User: A helix-borne methionine, with glutamates on one side and phenylalanines on the other, marks this site on the DUF4440 domain-containing protein from Desulfuromonadia. What does a nanobody need there?

Target: MRSLLALLALLCLAGCSTERRAVEDVMRLREKALATADAPLYASLLSSAYRDKGKDYTAERAELEGMIRGFGPVSYRSLDRTVTVHGADATVAGRYALKVTFRGRPLELAGEETIHLHRETGGWKIVGGL

Starting nanobody: EVQLVESGGGVVQPGGSLRLSCAASGFILGSYNMSWVRQAPGKGPEWVSWISQHWGIIFYADSVKGRFTISRDNSKNTLYLQMNSLRPEDTALYYCARDGFNGDTLVIDYSSQGTLVTVSS

This is the structural model for those sequences.
Amino acid sequence: MRSLLALLALLCLAGCSTERRAVEDVMRLREKALATADAPLYASLLSSAYRDKGKDYTAERAELEGMIRGFGPVSYRSLDRTVTVHGADATVAGRYALKVTFRGRPLELAGEETIHLHRETGGWKIVGGL
Amino acid sequence: EVQLVESGGGVVQPGGSLRLSCAASGFILGSYNMSWVRQAPGKGPEWVSWISQHWGIIFYADSVKGRFTISRDNSKNTLYLQMNSLRPEDTALYYCARDGFNGDTLVIDYSSQGTLVTVSS
């Protein structure tokens, strides 16, 4: 009984850790896509069900493509990060710093963001917060 | 229908201040890149200030940096340009724009009609 409960608890911890790692991998791919100005990679991280602030997937994808075209490489760095996984939903909240060049000028800023993800058949995808 | 309606222009003496407002309807202003653009008599348009949708990155033309401040109030769906220490060379038609950012070029998809700012002694 107690050994089975301990085994089930270990399997749960491994499963929760696995989902947290999968969400972290999406965030790492986002950072890579920004650093390499890879618009197709960035767009692949978005859910086709994306919806936030009055924009759907098509509108947000077009905006992200334009942003990458205009800024080129963006040095994005997470300063802290809290990943919360609840069922098929996840939230990544934290502070960031970024460096970008715009119209020949280096710009630096920091801020906070909360990114929402949902688990789909093909993996975790971003559904809001961008 | 997307609309941008600006206000706050007028005549002011050098060193004075004005605040321009740009009320948006038909879209959520905080979800788009927004610009203030000016056009002086006999000159082409000059990009004065810009605020990006993502991260709220702010850009100012060198000629206005330190004197002008762009901001937005999402609860009022309104963009602002606070203009301080105005100079005669700031005399222009000012308008706000929603831009479809396209790499090297500012691409305006909607703009206001403009409000005249005249700075003269």

Model: The structures are computed, not measured, so every effect on binding is a prediction too. Numbering runs sequentially along each chain. Mutations are always in the binder, and each mutant is compared with the baseline, the best design so far.

User: Would Ser31Asn, Trp50Gln, Trp55Tyr and Asp104Glu together be a gain or a loss?

Model: Ser31 hydrogen-bonds to target Lys53 and Lys55, Trp50 meets target Phe71 and Phe102, Trp55 lies among target Leu34, Met67, Val74, Tyr96 and Leu98, and Asp104 grazes target Arg103. A large predicted loss, with no reliable pose. Reduced hydrophobic packing may contribute, but no single mutation can be blamed.

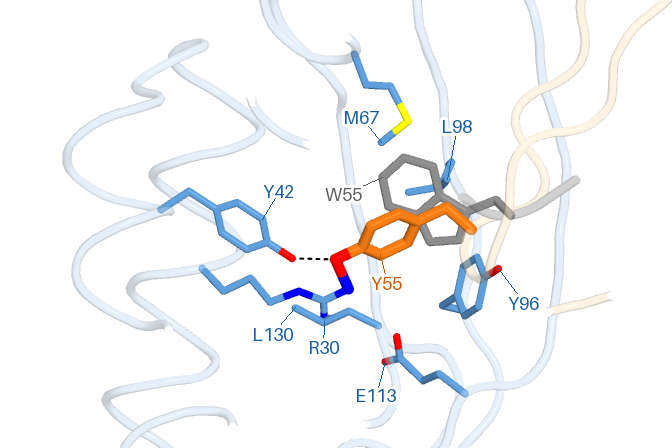
Trp55Tyr, with the old side chain gray, the new one orange, and target residues including Met67, Tyr96 and Leu98 blue. Only one of the repeated predictions is pictured each time, with dashes for its possible hydrogen bonds; the text goes by what most predictions agree on, which may be fewer bonds.

User: Does the binder attach better after Asn33Lys?

Model: Asn33 hydrogen-bonds to target Glu63. No, it is predicted to attach far less well, and its placement is uncertain. Despite the complementary charge, lysine may be too long.

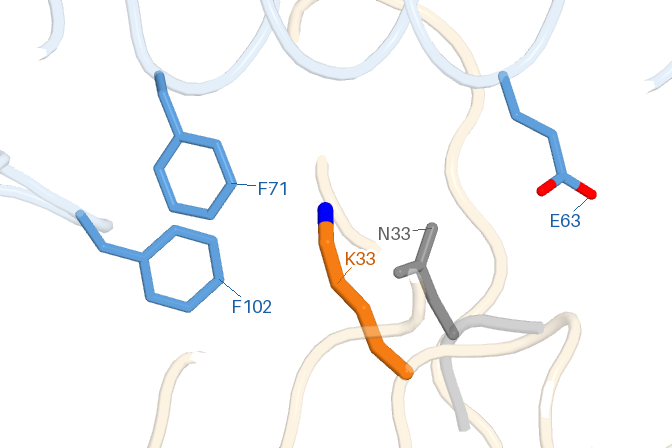
Asn33Lys near target Glu63, Phe71 and Phe102.

User: Rate Leu106Val as positive, negative or null for affinity.

Model: Leu106 has no consistent target contact. Null, by prediction. Valine makes none either, which probably explains it, though binder Gln53 stops packing against target Glu63. Leucine stays.

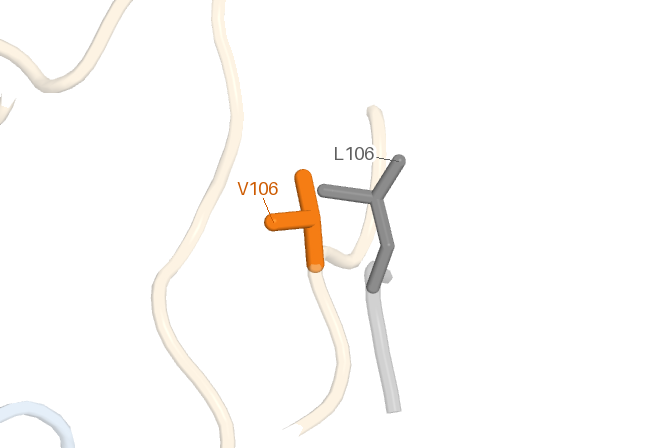
Leu106Val, with no target residue close enough to draw.

User: Imagine the baseline with only Ile57Lys. How would affinity compare?

Model: Ile57 rests against target Phe71 and Leu109. Much lower predicted affinity, without a dependable pose. Burying a charge among these nonpolar side chains is probably costly.

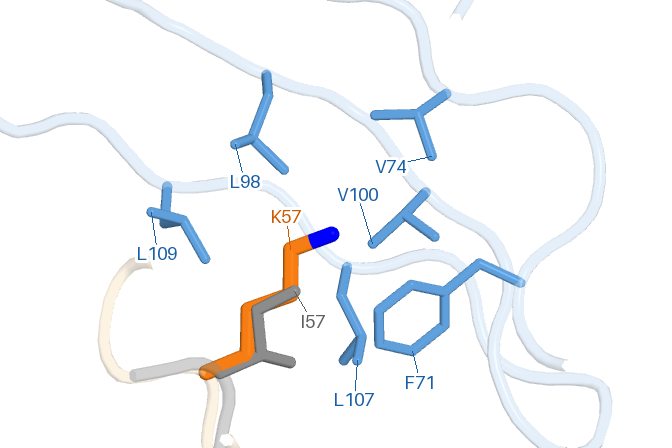
Ile57Lys laid onto the baseline pose, near target Phe71 and Leu109.

User: Weaker or stronger with Gln53Lys?

Model: Gln53 hydrogen-bonds to target Lys55 and touches target Glu63. Far weaker in the prediction. No convincing pose emerges, but repulsion from target Lys55 is a plausible cause.

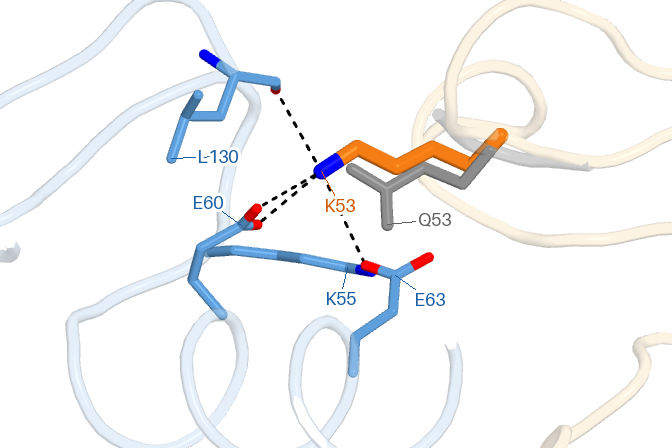
Gln53Lys near target Lys55, Glu60 and Glu63.

User: Is Ile58Phe a gain or a loss?

Model: Ile58 only brushes target Leu107. A large predicted loss, leaving the pose uncertain. So marginal a contact doesn't explain it.

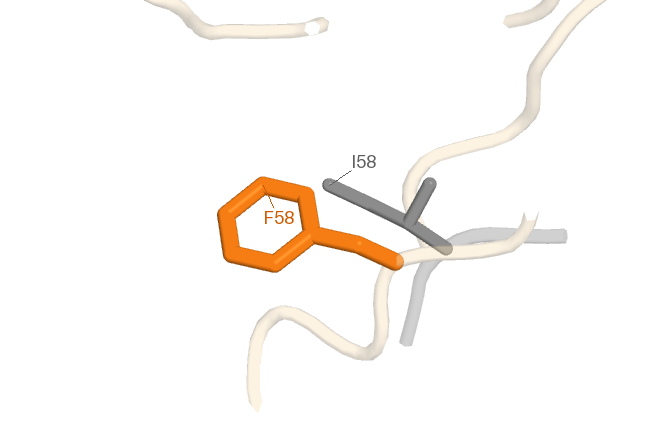
Ile58Phe, with no target residue within drawing range.

User: Does Ser31Asp improve attachment?

Model: Ser31 hydrogen-bonds to target Lys53's backbone and, through its own backbone, to target Lys55. No, modelled attachment is far worse, with no trustworthy pose. Aspartate may not fit serine's close bonding geometry, even beside lysines.

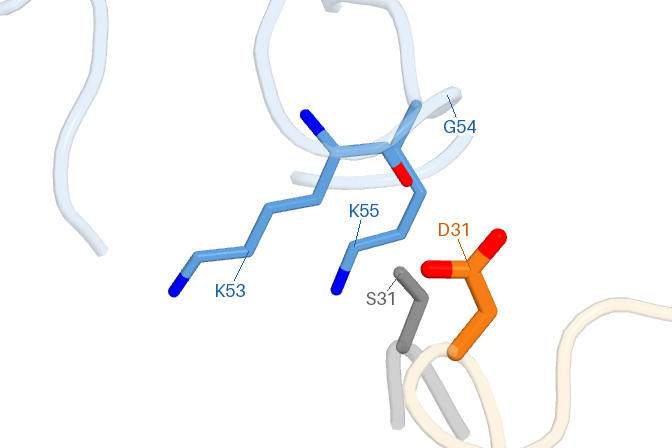
Ser31Asp beside target Lys53, Gly54 and Lys55.

User: Positive, negative or null for His54Lys?

Model: His54 hydrogen-bonds to target Glu60 and nestles against target Glu63, Leu64, Met67 and Leu130. Negative for predicted affinity, and the pose is unsure. A flexible chain probably fills this space less well than a ring.

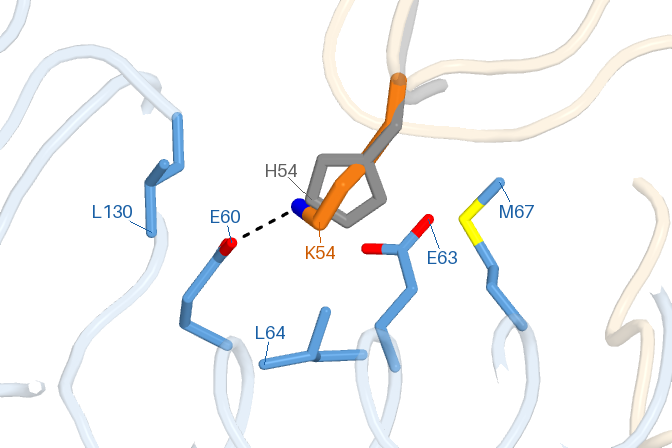
His54Lys among target Glu60, Leu64, Met67 and Leu130.

User: How would affinity compare with Asn102Glu alone?

Model: Asn102 hydrogen-bonds to target Arg69. Higher predicted affinity, so this becomes the baseline. Glu102 holds no steady contact, but binder Gln53 now bonds to target Glu60, binder Phe101's backbone bonds to target Glu63, and binder Asp104 meets target Arg69. Some packing on target Glu63 and Phe102 is lost. The benefit seems indirect.

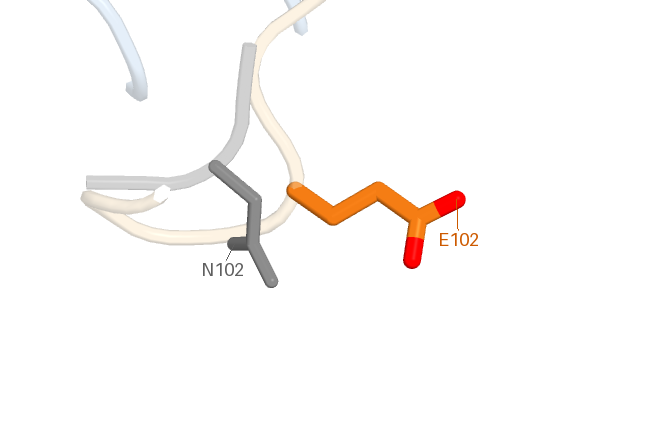
Asn102Glu, with the old binder laid onto the new pose and no target residue close enough to draw.

User: Weaker or stronger with Phe101Trp?

Model: Besides that backbone bond, Phe101 lies against target Gly66 and Met67. Much stronger, as predicted binding goes, and it is carried forward. Trp101 keeps that packing, adds target Glu63 and Gly70, and hydrogen-bonds to that glutamate. The indole probably suits this helix by offering both a broad face and an NH donor.

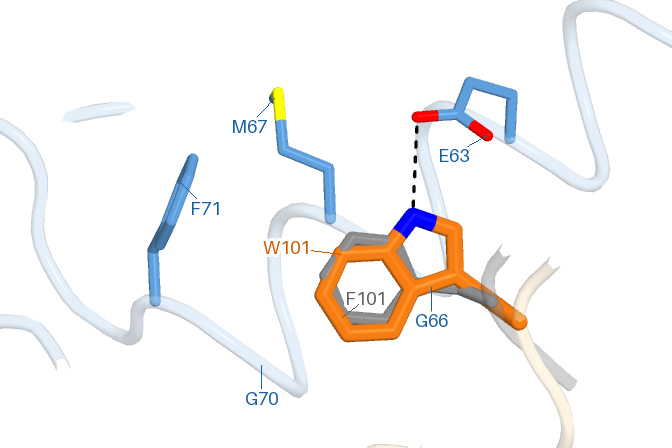
Phe101Trp against target Glu63, Gly66, Met67 and Gly70.

User: Gain or loss from Ile57Val, Gly100Arg, Thr105Gln and Leu106Val together?

Model: Ile57 touches target Phe71 and Leu109, Leu106 now grazes target Phe102, and the other two lack steady contacts. A predicted gain, and all four join the baseline. Val57 adds target Val100, binder Val106 and Trp101 pack against target Phe102, and binder Trp55 reaches target Phe71. Arg100 and Gln105 still lack target partners. Closer hydrophobic fit may be responsible, though no mutation can be singled out.

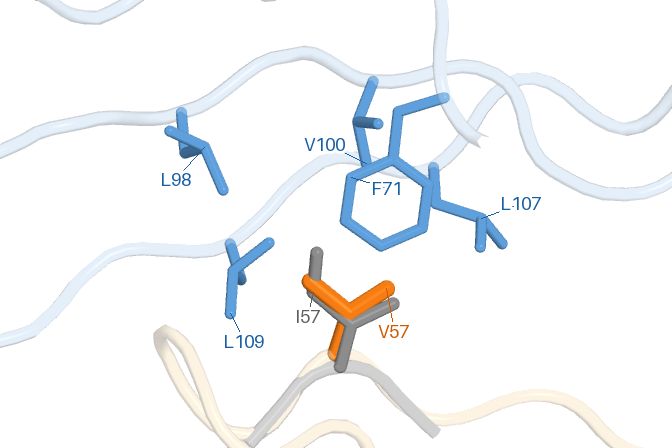
Ile57Val near target Phe71, Val100 and Leu109.

User: Does it attach better with Asn33Leu?

Model: Asn33 still bonds to target Glu63. No, predicted attachment is far poorer. Leucine hardly reaches that glutamate, binder Gln53 loses its bond to target Glu60, and binder Trp55 loses target Phe71 and Tyr76. Together with the lysine mutant, this suggests a need for a compact hydrogen-bond donor.

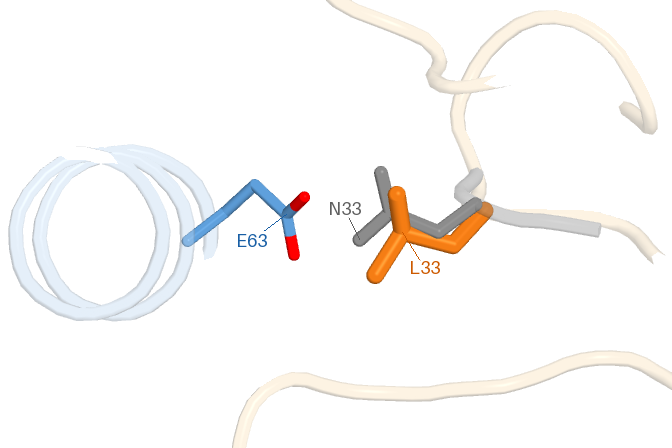
Asn33Leu beside target Glu63.

User: Rate the combination Tyr32Thr, Ser52Val, Gly56Ala and Asp104Glu.

Model: Tyr32 rests on target Lys55 and Asp104 on target Arg69, while Ser52 and Gly56 skim target Phe71 and Leu109 respectively. Strongly negative for predicted affinity. Val52 packs against target Phe71 and Glu104 keeps target Arg69, but Thr32 and Ala56 hold no contact. Losing the tyrosine's packing is one possible cause among several.

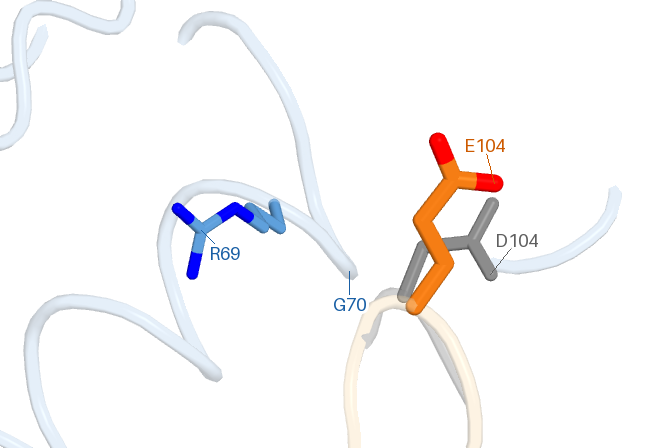
Asp104Glu near target Arg69 and Gly70.

User: How would a mutant with Ile28Ser, Ser31Asp, Ile58Leu and Trp101Ile compare?

Model: Ile28 and Ser31 engage the target's Lys53 loop, Ile58 brushes target Leu107, and Trp101 spans the target's Met67 helix and Phe102. Far lower computed affinity, with no reliable pose. Ser31Asp is damaging alone in the starting design and may suffice here, so the other effects are unknown.

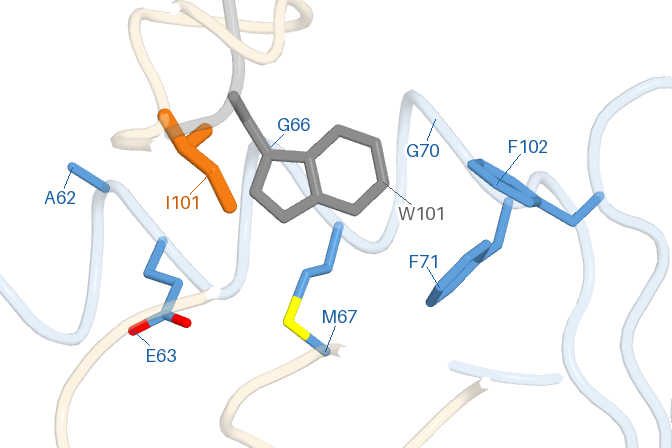
Trp101Ile near target Glu63, Met67, Phe71 and Phe102.

User: Weaker or stronger with Gly103Tyr?

Model: Gly103 lightly touches target Gly66 and Arg69. Neither, by prediction, so glycine stays. Tyrosine leans on target Arg69, but binder Trp101 now bonds to target Glu63 through its backbone instead, and some packing elsewhere disappears. These changes may cancel.

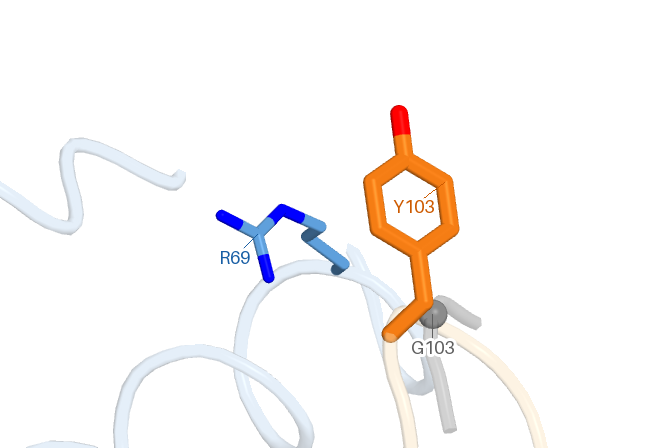
Gly103Tyr beside target Arg69.

User: Would Trp55Phe be a gain or a loss?

Model: Trp55 contacts target Leu34, Met67, Phe71, Val74, Tyr76, Tyr96 and Leu98. Neither is predicted, and tryptophan stays. Phenylalanine gives up target Met67, Phe71 and Val74, but reaches target Arg30 and bonds through its backbone to target Tyr96. The pocket apparently accepts either ring.

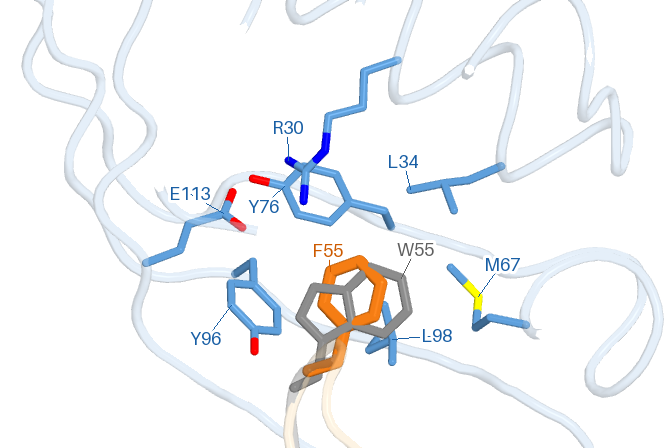
Trp55Phe among target Arg30, Leu34, Tyr76 and Tyr96.

User: Is attachment better after Ile28Trp?

Model: Ile28 lies against target Lys53. No, modelled attachment is about as before, and isoleucine stays. Tryptophan touches the same lysine, so its extra bulk seems to go unused.

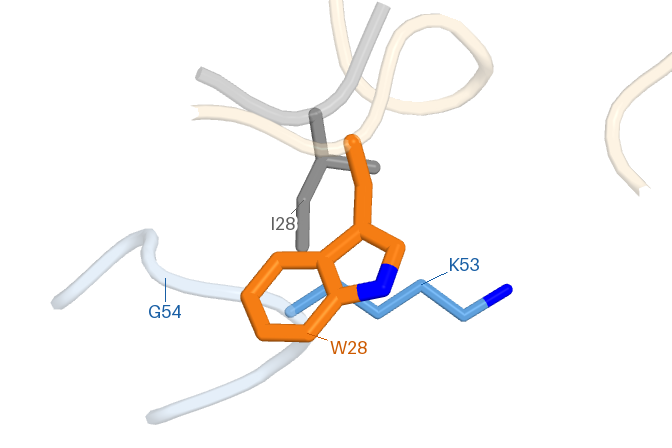
Ile28Trp beside target Lys53 and Gly54.

User: Which design is best overall?

Model: The one carrying Ile57Val, Gly100Arg, Phe101Trp, Asn102Glu, Thr105Gln and Leu106Val. It has a confidently modelled interface and is predicted to bind far better than the start.

Its sequence: EVQLVESGGGVVQPGGSLRLSCAASGFILGSYNMSWVRQAPGKGPEWVSWISQHWGVIFYADSVKGRFTISRDNSKNTLYLQMNSLRPEDTALYYCARDRWEGDQVVIDYSSQGTLVTVSS

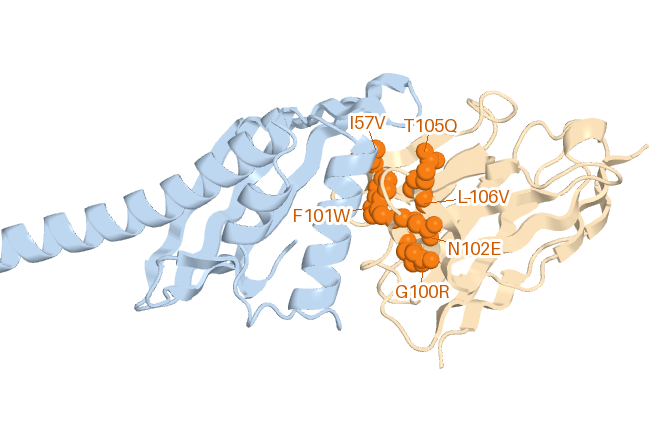
The final complex, with the target pale blue, the binder pale orange and the mutated side chains as orange spheres.

User: What does this target want from a binder?

Model: The predictions favor aromatic and aliphatic cover around target Met67, Phe71 and Phe102. On the binder, that means tryptophan at 101, tryptophan or phenylalanine at 55, and valine or isoleucine at 57, alongside Trp50. They also favor closely fitted polar partners: binder Ser31 for the target's lysine loop, binder Asn33 for target Glu63, and binder Gln53 and His54 for target Glu60. Glutamate at binder position 102 seems to help indirectly, while 28 and 103 tolerate larger rings.

They disfavor lysine at binder positions 33, 53, 54 and 57, aspartate at 31, leucine at 33 and phenylalanine at 58. In these models, an opposite charge nearby is no substitute for a side chain that fits.